Substitutions in a nanobody against a transposase IS200-like protein

The target was the transposase IS200-like domain-containing protein from Cytophaga hutchinsonii.

Target sequence: MIFLPGEFYHVYNRGNNKQLIFLENDNYIYFLQKMKKEIAAIADIAAYCLMPNHYHIILYVREDTDENKSKILSRKLGTLQSSYAQGMNKRYGTVDLYFNKK

Starting nanobody, numbered sequentially: DVQLVESGGGLVQAGGSLRLSCAASGFTIRDYAMYWGRQAPGKGREWVSGIFPYGGSTAYASSVKGRFTISRDNAKNTLYLQMNNLKPEDTALYYCVKISGLPFGDSYYGVGEAYWGQGTQVTVSS

The predicted pose of the binder on its target:
């Protein structure tokens, strides 16, 4: 995915097979912490909406973003989802959470 | 063809109100994430408020929360922004924005790119 500088993007997904992404309040906080860690260094998070089975994030791609930073942002969005899912599976043991892919 | 036509901007004194409209054609507004963005003179674009598909969950930038209300009329295929208690710092060109991507459903996933309208000017005098 190529992100153009100075543009807004809507990042959205949900759990595979409509499964819940968030089971309790601490899960929302965990996702937000991951989002800040992975994304805030390279893009501005303008807004988000976290629902039990899906999420929406509005990103502003900074004006100094080149092709390399755009590729890093794309990778970081993948890391956000994979690291959140791994943490949830570790915490709950029997939860096989993963997000829908492209 | 996708078309977004904003209207309702104008000059208003601080504390006043305006209602912006965005007439959409070429797609069904209910099926997509829609939002309002703005750009003040000499500044970058700013996300203002959004409404998400189907369930109609809304979100607001902290600078406008409690003063602005986003809504839509699916029968008229029109997006609205009610702006109350306007401040000089709200002065900007306001854009209606459609997010590309699949309609919400079993295949709803990924990253949507923004499609911007031409904008409507809001000027708030002190």
């Amino acid at each position: 995915m190529i992100f153009l500088p100075g543009e807004f993007y809507h990042v959205y997904n949900r759990g595979n097979n409509k499964q819940l992404i968030f089971l309790e309040n601490d899960n929302y906080i965990y996702f937000l912490q991951k989002m800040k860690k992975e994304i805030a260094a390279i893009a501005d998070i303008a807004a988000y909406c976290l629902m039990p089975n899906h999420y929406h994030i509005i990103l502003y791609v900074r004006e100094d973003t080149d092709e390399n930073k755009s590729k890093i942002l794309s990778r970081k969005l993948g890391t956000l989802q994979s690291s959140y899912a791994q943490g949830m599976n570790k915490r709950y043991g029997t939860v096989d959470l993963y997000f829908n892919k492209k | 063809d996708v078309q977004l036509v904003e209207s309702g901007g104008g000059l208003v004194q601080a504390g006043g109100s305006l209602r912006l409209s965005c007439a959409a054609s070429g797609f069904t507004i209910r099926d997509y994430a829609m939002y309002w963005g703005r750009q003040a003179p000499g500044k970058g674009r700013e996300w203002v408020s959004g409404i998400f598909p189907y369930g109609g969950s809304t979100a607001y930038a902290s600078s406008v929360k409690g003063r602005f209300t986003i809504s839509r009329d699916n029968a008229k295929n029109t997006l609205y922004l009610q702006m109350n208690n306007l401040k000089p710092e709200d002065t900007a060109l306001y854009y209606c924005v459609k997010i590309s991507g699949l309609p919400f459903g079993d295949s709803y996933y990924g990253v949507g790119e923004a499609y911007w309208g031409q904008g409507t000017q809001v000027t708030v005098s002190s």

The structures and binding outcomes here were all predictions, with no experimental measurements behind them.

Once G105S+Y108M+G110V was in the sequence, in trial 1, predicted affinity was lower than for the starting design, which remained the reference. In CDR3, the backbone of G105 had hydrogen-bonded to target R14, G110 had paired backbone to backbone with target Y12, and Y108 had only grazed the surface. The variant could not be placed reliably. Replacing the flexible glycines may have disturbed those bonds.

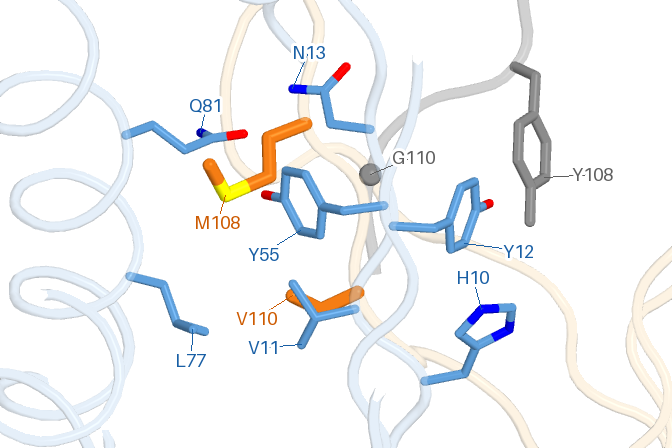
Y108M and G110V overlaid near target H10, V11 and Y12, with old side chains gray, new ones orange and target residues blue. Only one of the repeated predictions is pictured each time, with dashes for its possible hydrogen bonds; only those that persist from model to model count as bonds in the text.

In trial 2, G55D+I99E+Y108M seemed to enhance predicted affinity and became the reference. E99 in CDR3 kept the isoleucine's packing against target H10 and added a hydrogen bond. M108 settled against target M1, F3 and V11, a greasy patch suited to methionine, while D55 in CDR2 only brushed the target. The pose moved, so that binder S107, Y109 and V111 paired with the backbone of target Y12, H10 and F8, respectively. The gain could not be assigned to one substitution.

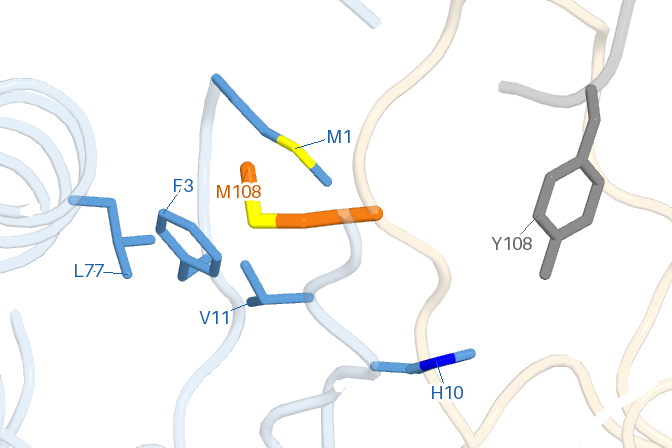
Y108M in an overlay with target M1, F3 and V11.

It was through T58S+G110D that the binder was modified in trial 3, and its predicted affinity fell steeply. T58 in CDR2 had lain at the edge of target C49, and G110 had lightly touched target F8 and Y9. No dependable pose emerged. A carboxylate beside those aromatic rings seemed a likelier problem than the loss of threonine's methyl group.

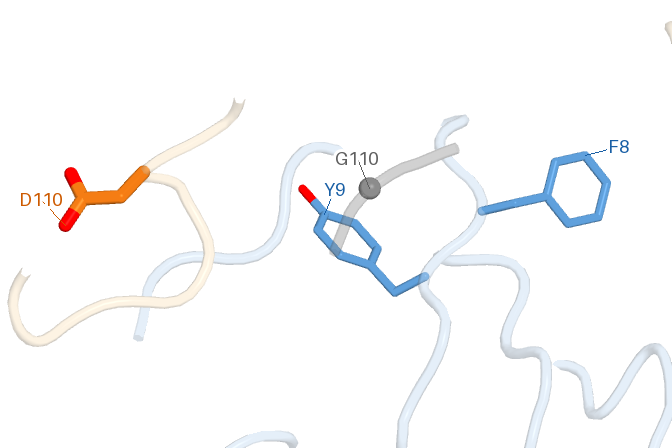
G110D in an overlay with target F8 and Y9.

Under A59M+Y109W, in trial 4, computed affinity went down. M59 in CDR2 turned a marginal contact into packing on target A47, Y48, C49 and I58, and W109 reached target V11 and L77. However, the pose shifted, and the backbone bonds from binder 109 to target H10 and binder V111 to target F8 disappeared. The added hydrophobic bulk apparently did not make up for that pairing.

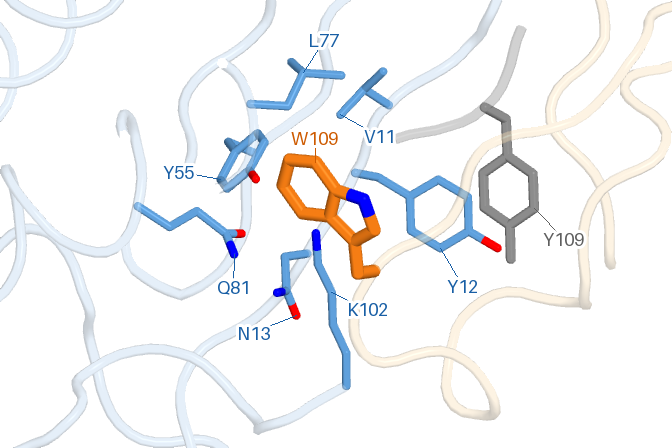
Y109W in an overlay with target V11, Y12 and L77.

For Y54V+Y109H, in trial 5, the predicted binding was about unchanged, and the reference was kept. Neither tyrosine nor valine at binder 54 in CDR2 made steady contact. H109 preserved the backbone bond to target H10, which suggested that a smaller ring could serve in this pose.

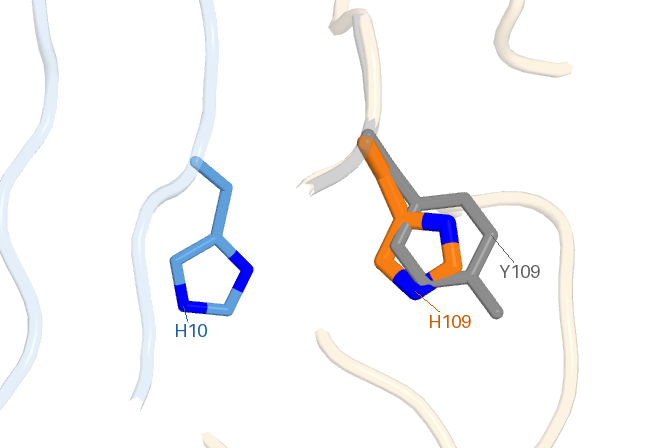
Y109H beside target H10.

Once G105F+D106Q was introduced in trial 6, predicted affinity was much lower, and the binder had no trustworthy placement. In the reference, G105 had no steady contact and D106 merely skimmed target K102, so contacts explained little. The CDR3 loop may have needed glycine's flexibility, or a negative charge near that lysine.

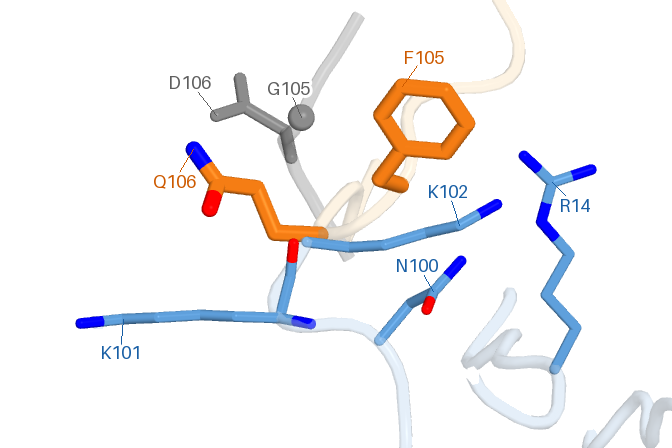
G105F and D106Q overlaid near target R14, N100 and K102.

Trial 7's T58N+Y109E seemed to diminish predicted affinity greatly, leaving the pose uncertain. Binder T58 had scarcely met target C49, whereas Y109 had bonded to the backbone of target H10. Glutamate could in principle make that bond, so its charge or lack of a ring may have hurt, as may the asparagine.

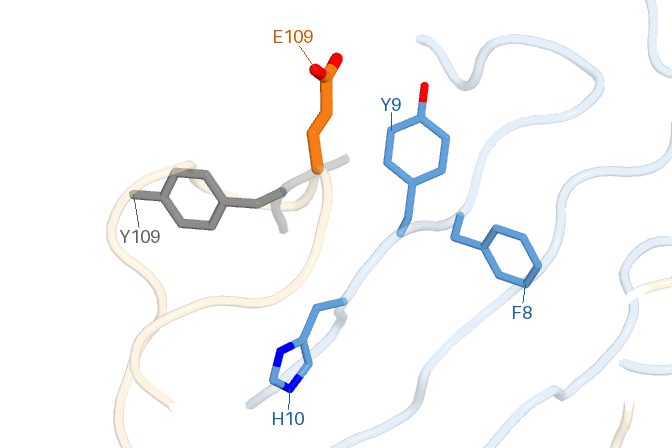
Y109E beside target F8, Y9 and H10.

Trial 8 modified the binder through E99I+S107P, and computed affinity fell sharply, with no reliable pose. Isoleucine could not supply E99's hydrogen bond to target H10. S107 had packed on target K102 and paired with the backbone of target Y12, and proline, being rigid and lacking an amide hydrogen, was a poor fit for such pairing. Either change could have been responsible.

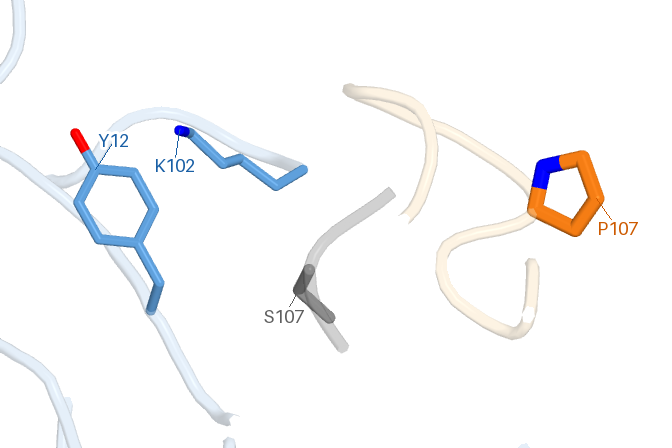
S107P in an overlay with target Y12 and K102.

Under D55A+S57M+G112M, in trial 9, predicted affinity dropped a long way. In CDR2, D55 had lightly touched target M51 and H54, and S57 had packed on target M51, while G112 in CDR3 had grazed target E7 and F8. The variant found no convincing placement, perhaps because methionines crowded places that had held very small residues.

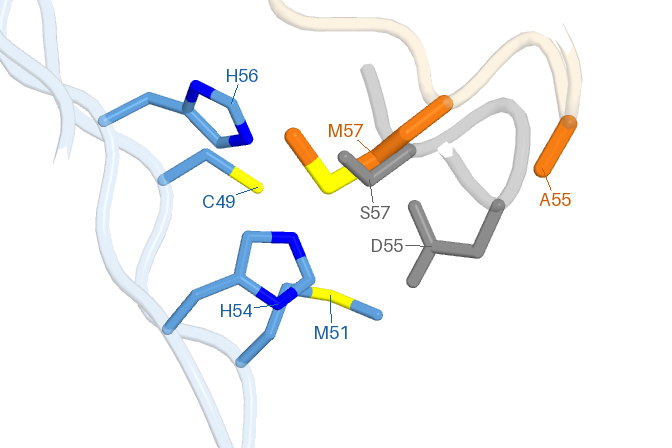
S57M and D55A near target C49, M51, H54 and H56.

The prediction for F52L+G105P, in trial 10, was much weaker binding, without a settled pose. F52 in CDR2 had rested against target H10 and H56, and leucine offered no flat ring for those histidines. G105 had made no steady contact, but proline could have distorted CDR3, so the two effects were not separable.

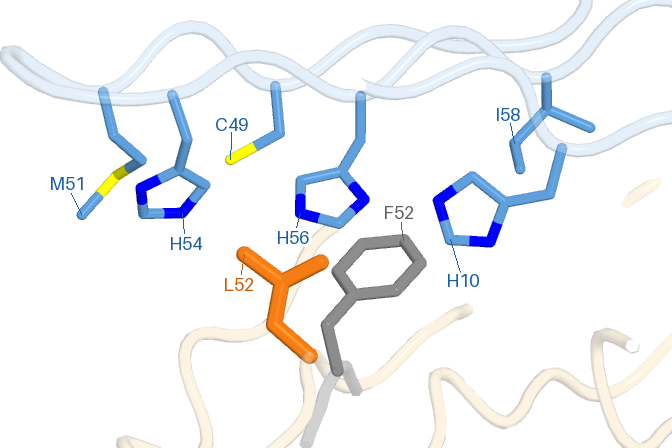
F52L among target H10, H56 and I58.

Once A59R+E99R was in place, in trial 11, expected affinity was far lower and the pose was unresolved. Binder A59 had sat loosely beside target A47, Y48 and C49, a largely nonpolar surface unlikely to welcome a charge. Arginine at binder 99 replaced the hydrogen-bond acceptor facing target H10 with a longer, positive donor, another plausible mismatch.

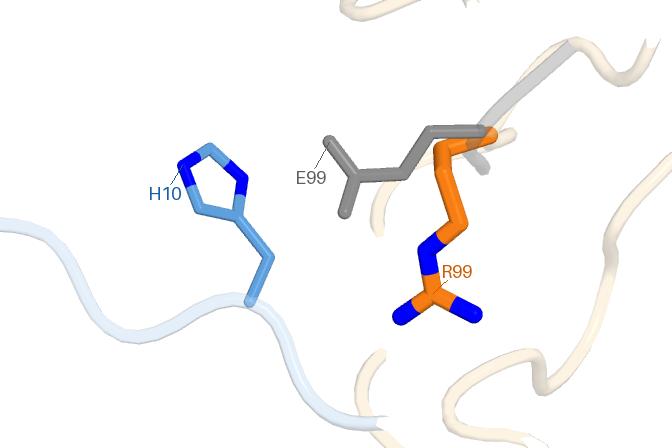
E99R in an overlay with target H10.

In trial 12, P103L+E113L seemed to raise modelled affinity, and it became the reference. Neither CDR3 position had made steady contact, and L103 still made none. L113 packed on target F8, Y9 and H10 and paired with the backbone of target F8, a ring-rich setting that plausibly suited leucine better than glutamate. CDR3 slid along the target strand, so binder V111 now paired with target H10 and binder Y109 with target Y12. Binder Y35 and F52 also gained packing on target I58.

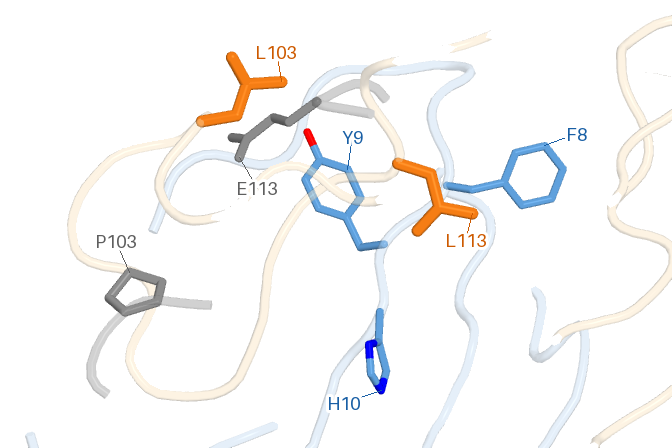
E113L and P103L in an overlay with target F8, Y9 and H10.

With the binder altered through D55E+E99Y+Y109N in trial 13, predicted affinity fell heavily and no pose was dependable. Binder D55 had been marginal near target M51 and H54, but E99 had hydrogen-bonded to target H10 and Y109 to the backbone of target Y12. Losing the carboxylate at 99 or the ring at 109 could each have mattered.

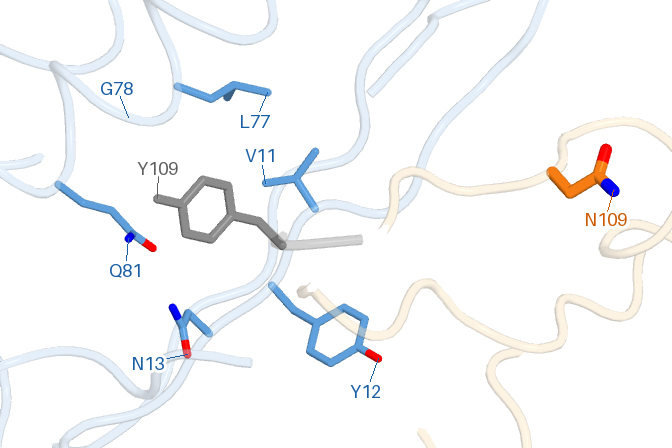
Y109N in an overlay with target V11, Y12 and N13.

Under F52Y+V111L, in trial 14, computed affinity went far down, and the binder could not be positioned with confidence. F52 had packed on target H10, H56 and I58, while V111 had both packed on target H10 and paired with its backbone. Both replacements were conservative but larger, hinting that space around this histidine was tight.

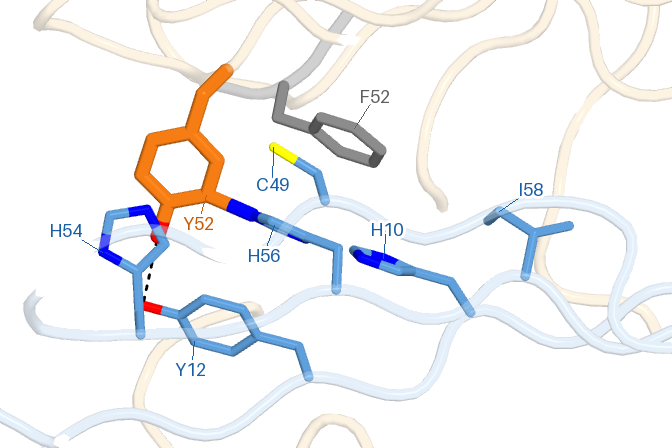
F52Y among target H10, H56 and I58.

For G110V+V111G, in trial 15, the call was a large improvement in predicted binding, and this variant became the reference. Where G110 had only skimmed the target, V110 packed on its F3 and Y9. G111 kept the backbone bond to target H10 without a side chain, while binder E99 regained packing on that histidine and binder L103 reached target Y9. The swap probably put bulk against an aromatic patch and relieved crowding near target H10. G110V had also appeared in trial 1, but with other partners and a different strand alignment in the reference.

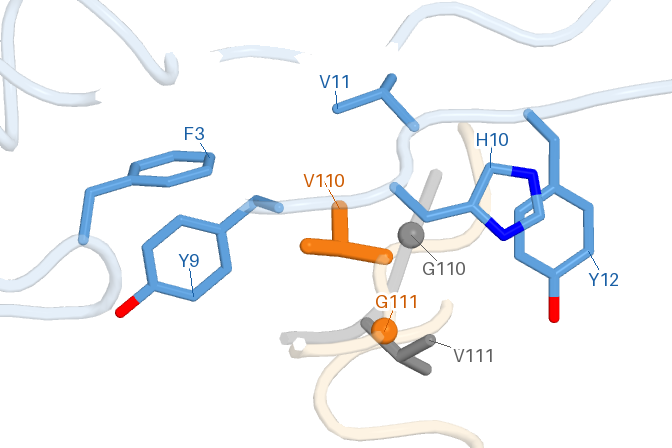
G110V and V111G beside target F3, Y9 and H10.

Once trial 16 had introduced Y109G+L113V, predicted affinity was lower. G109 retained the backbone bond to target Y12 but lost tyrosine's packing on target Y12 and N13 and its hydrogen bond to target N100. V113 barely reached target F8, giving up leucine's packing and backbone bond. Binder L102 and F104 picked up contacts with target Y12, apparently too little to compensate.

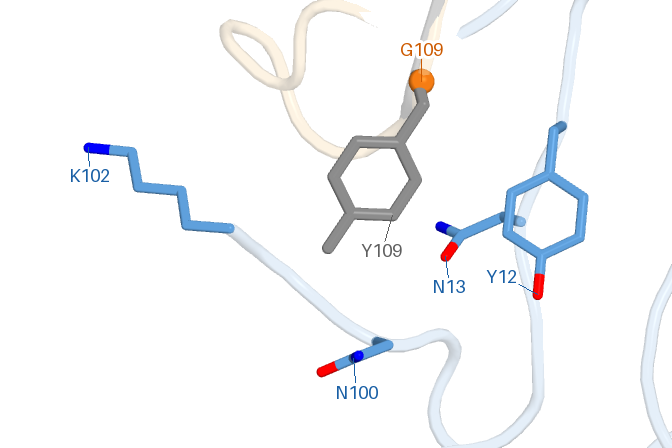
Y109G near target Y12, N13 and N100.

In trial 17, M108Y+G111V+L113E seemed to cut predicted affinity severely, leaving no credible pose. All three restored starting residues. Binder M108 had nestled against target V11, L77 and Q81, G111 had paired with target H10, and L113 had engaged target F8 and Y9. A rigid ring, renewed crowding and a charge beside aromatics were all possible causes.

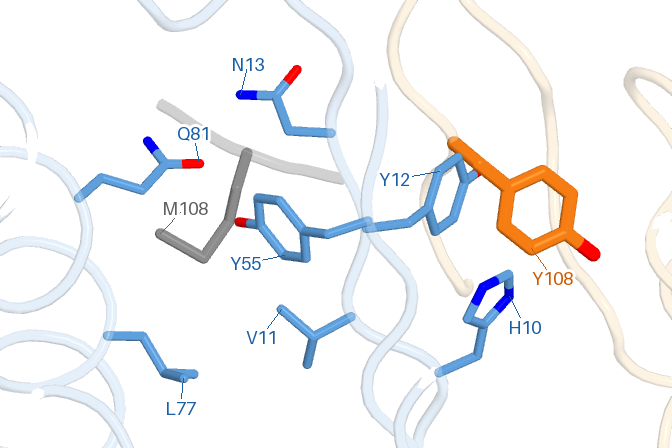
M108Y in an overlay with target V11, L77 and Q81.

Trial 18 changed the binder through A33I+Y54H+G111K, and predicted affinity fell markedly. I33 in CDR1 went from alanine's faint contact to packing on target H10, and the binder's new H54 packed against and hydrogen-bonded to the target's H54. K111 kept its backbone bond and added packing on target Y12. Hydrogen bonds from binder D55 to target H54 and binder D106 to target K102 were lost. The contacts did not clearly explain so large a drop, though crowding near target H10 was possible.

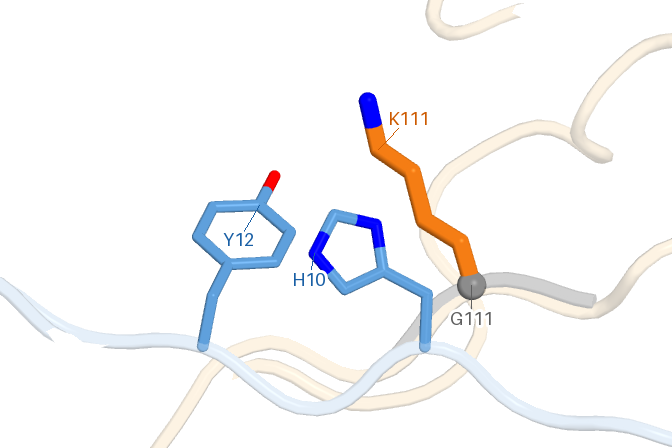
G111K beside target H10 and Y12.

The best design came from trial 15 and carried G55D+I99E+P103L+Y108M+G110V+V111G+E113L. It was predicted to bind far better than the start, with a confidently modelled interface.

Final sequence: DVQLVESGGGLVQAGGSLRLSCAASGFTIRDYAMYWGRQAPGKGREWVSGIFPYDGSTAYASSVKGRFTISRDNAKNTLYLQMNNLKPEDTALYYCVKESGLLFGDSMYVGGLAYWGQGTQVTVSS

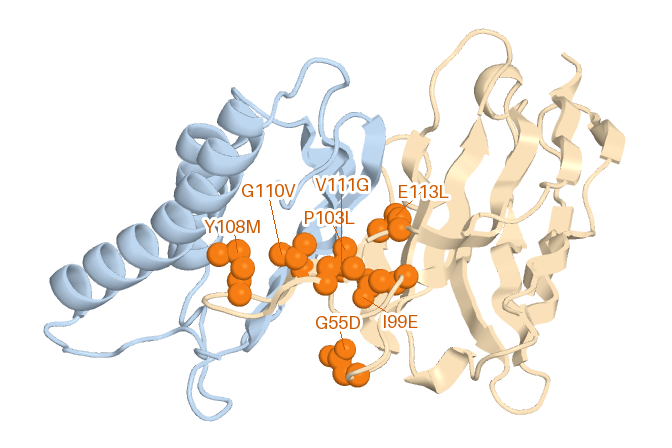
The final complex, with the target pale blue, the binder pale orange and side chains differing from the start as orange spheres.

Overall, the predictions favored a CDR3 lying along the target strand, with binder 109, 111 and 113 pairing with the backbone of target Y12, H10 and F8. The preferred side chains were flexible and hydrophobic at 108 (methionine, against target V11 and L77), aromatic at 109, and aliphatic at 110 and 113 (valine and leucine, against target F3, F8 and Y9), with glycine at 111. Target H10 was best served by hydrogen bonds from binder E99 and Y35 and the ring of F52. Binder D55 bonded to target H54, while the unchanged framework supplied W47 and W116 against target F8 and a salt bridge from R45 to target E7.

The predictions disfavored extra bulk around target H10, acidic residues at binder 109, 110 or 113, trimming 109 and 113 together, and replacing E99 or G105. Because every trial combined substitutions, these preferences for individual positions remained inferences.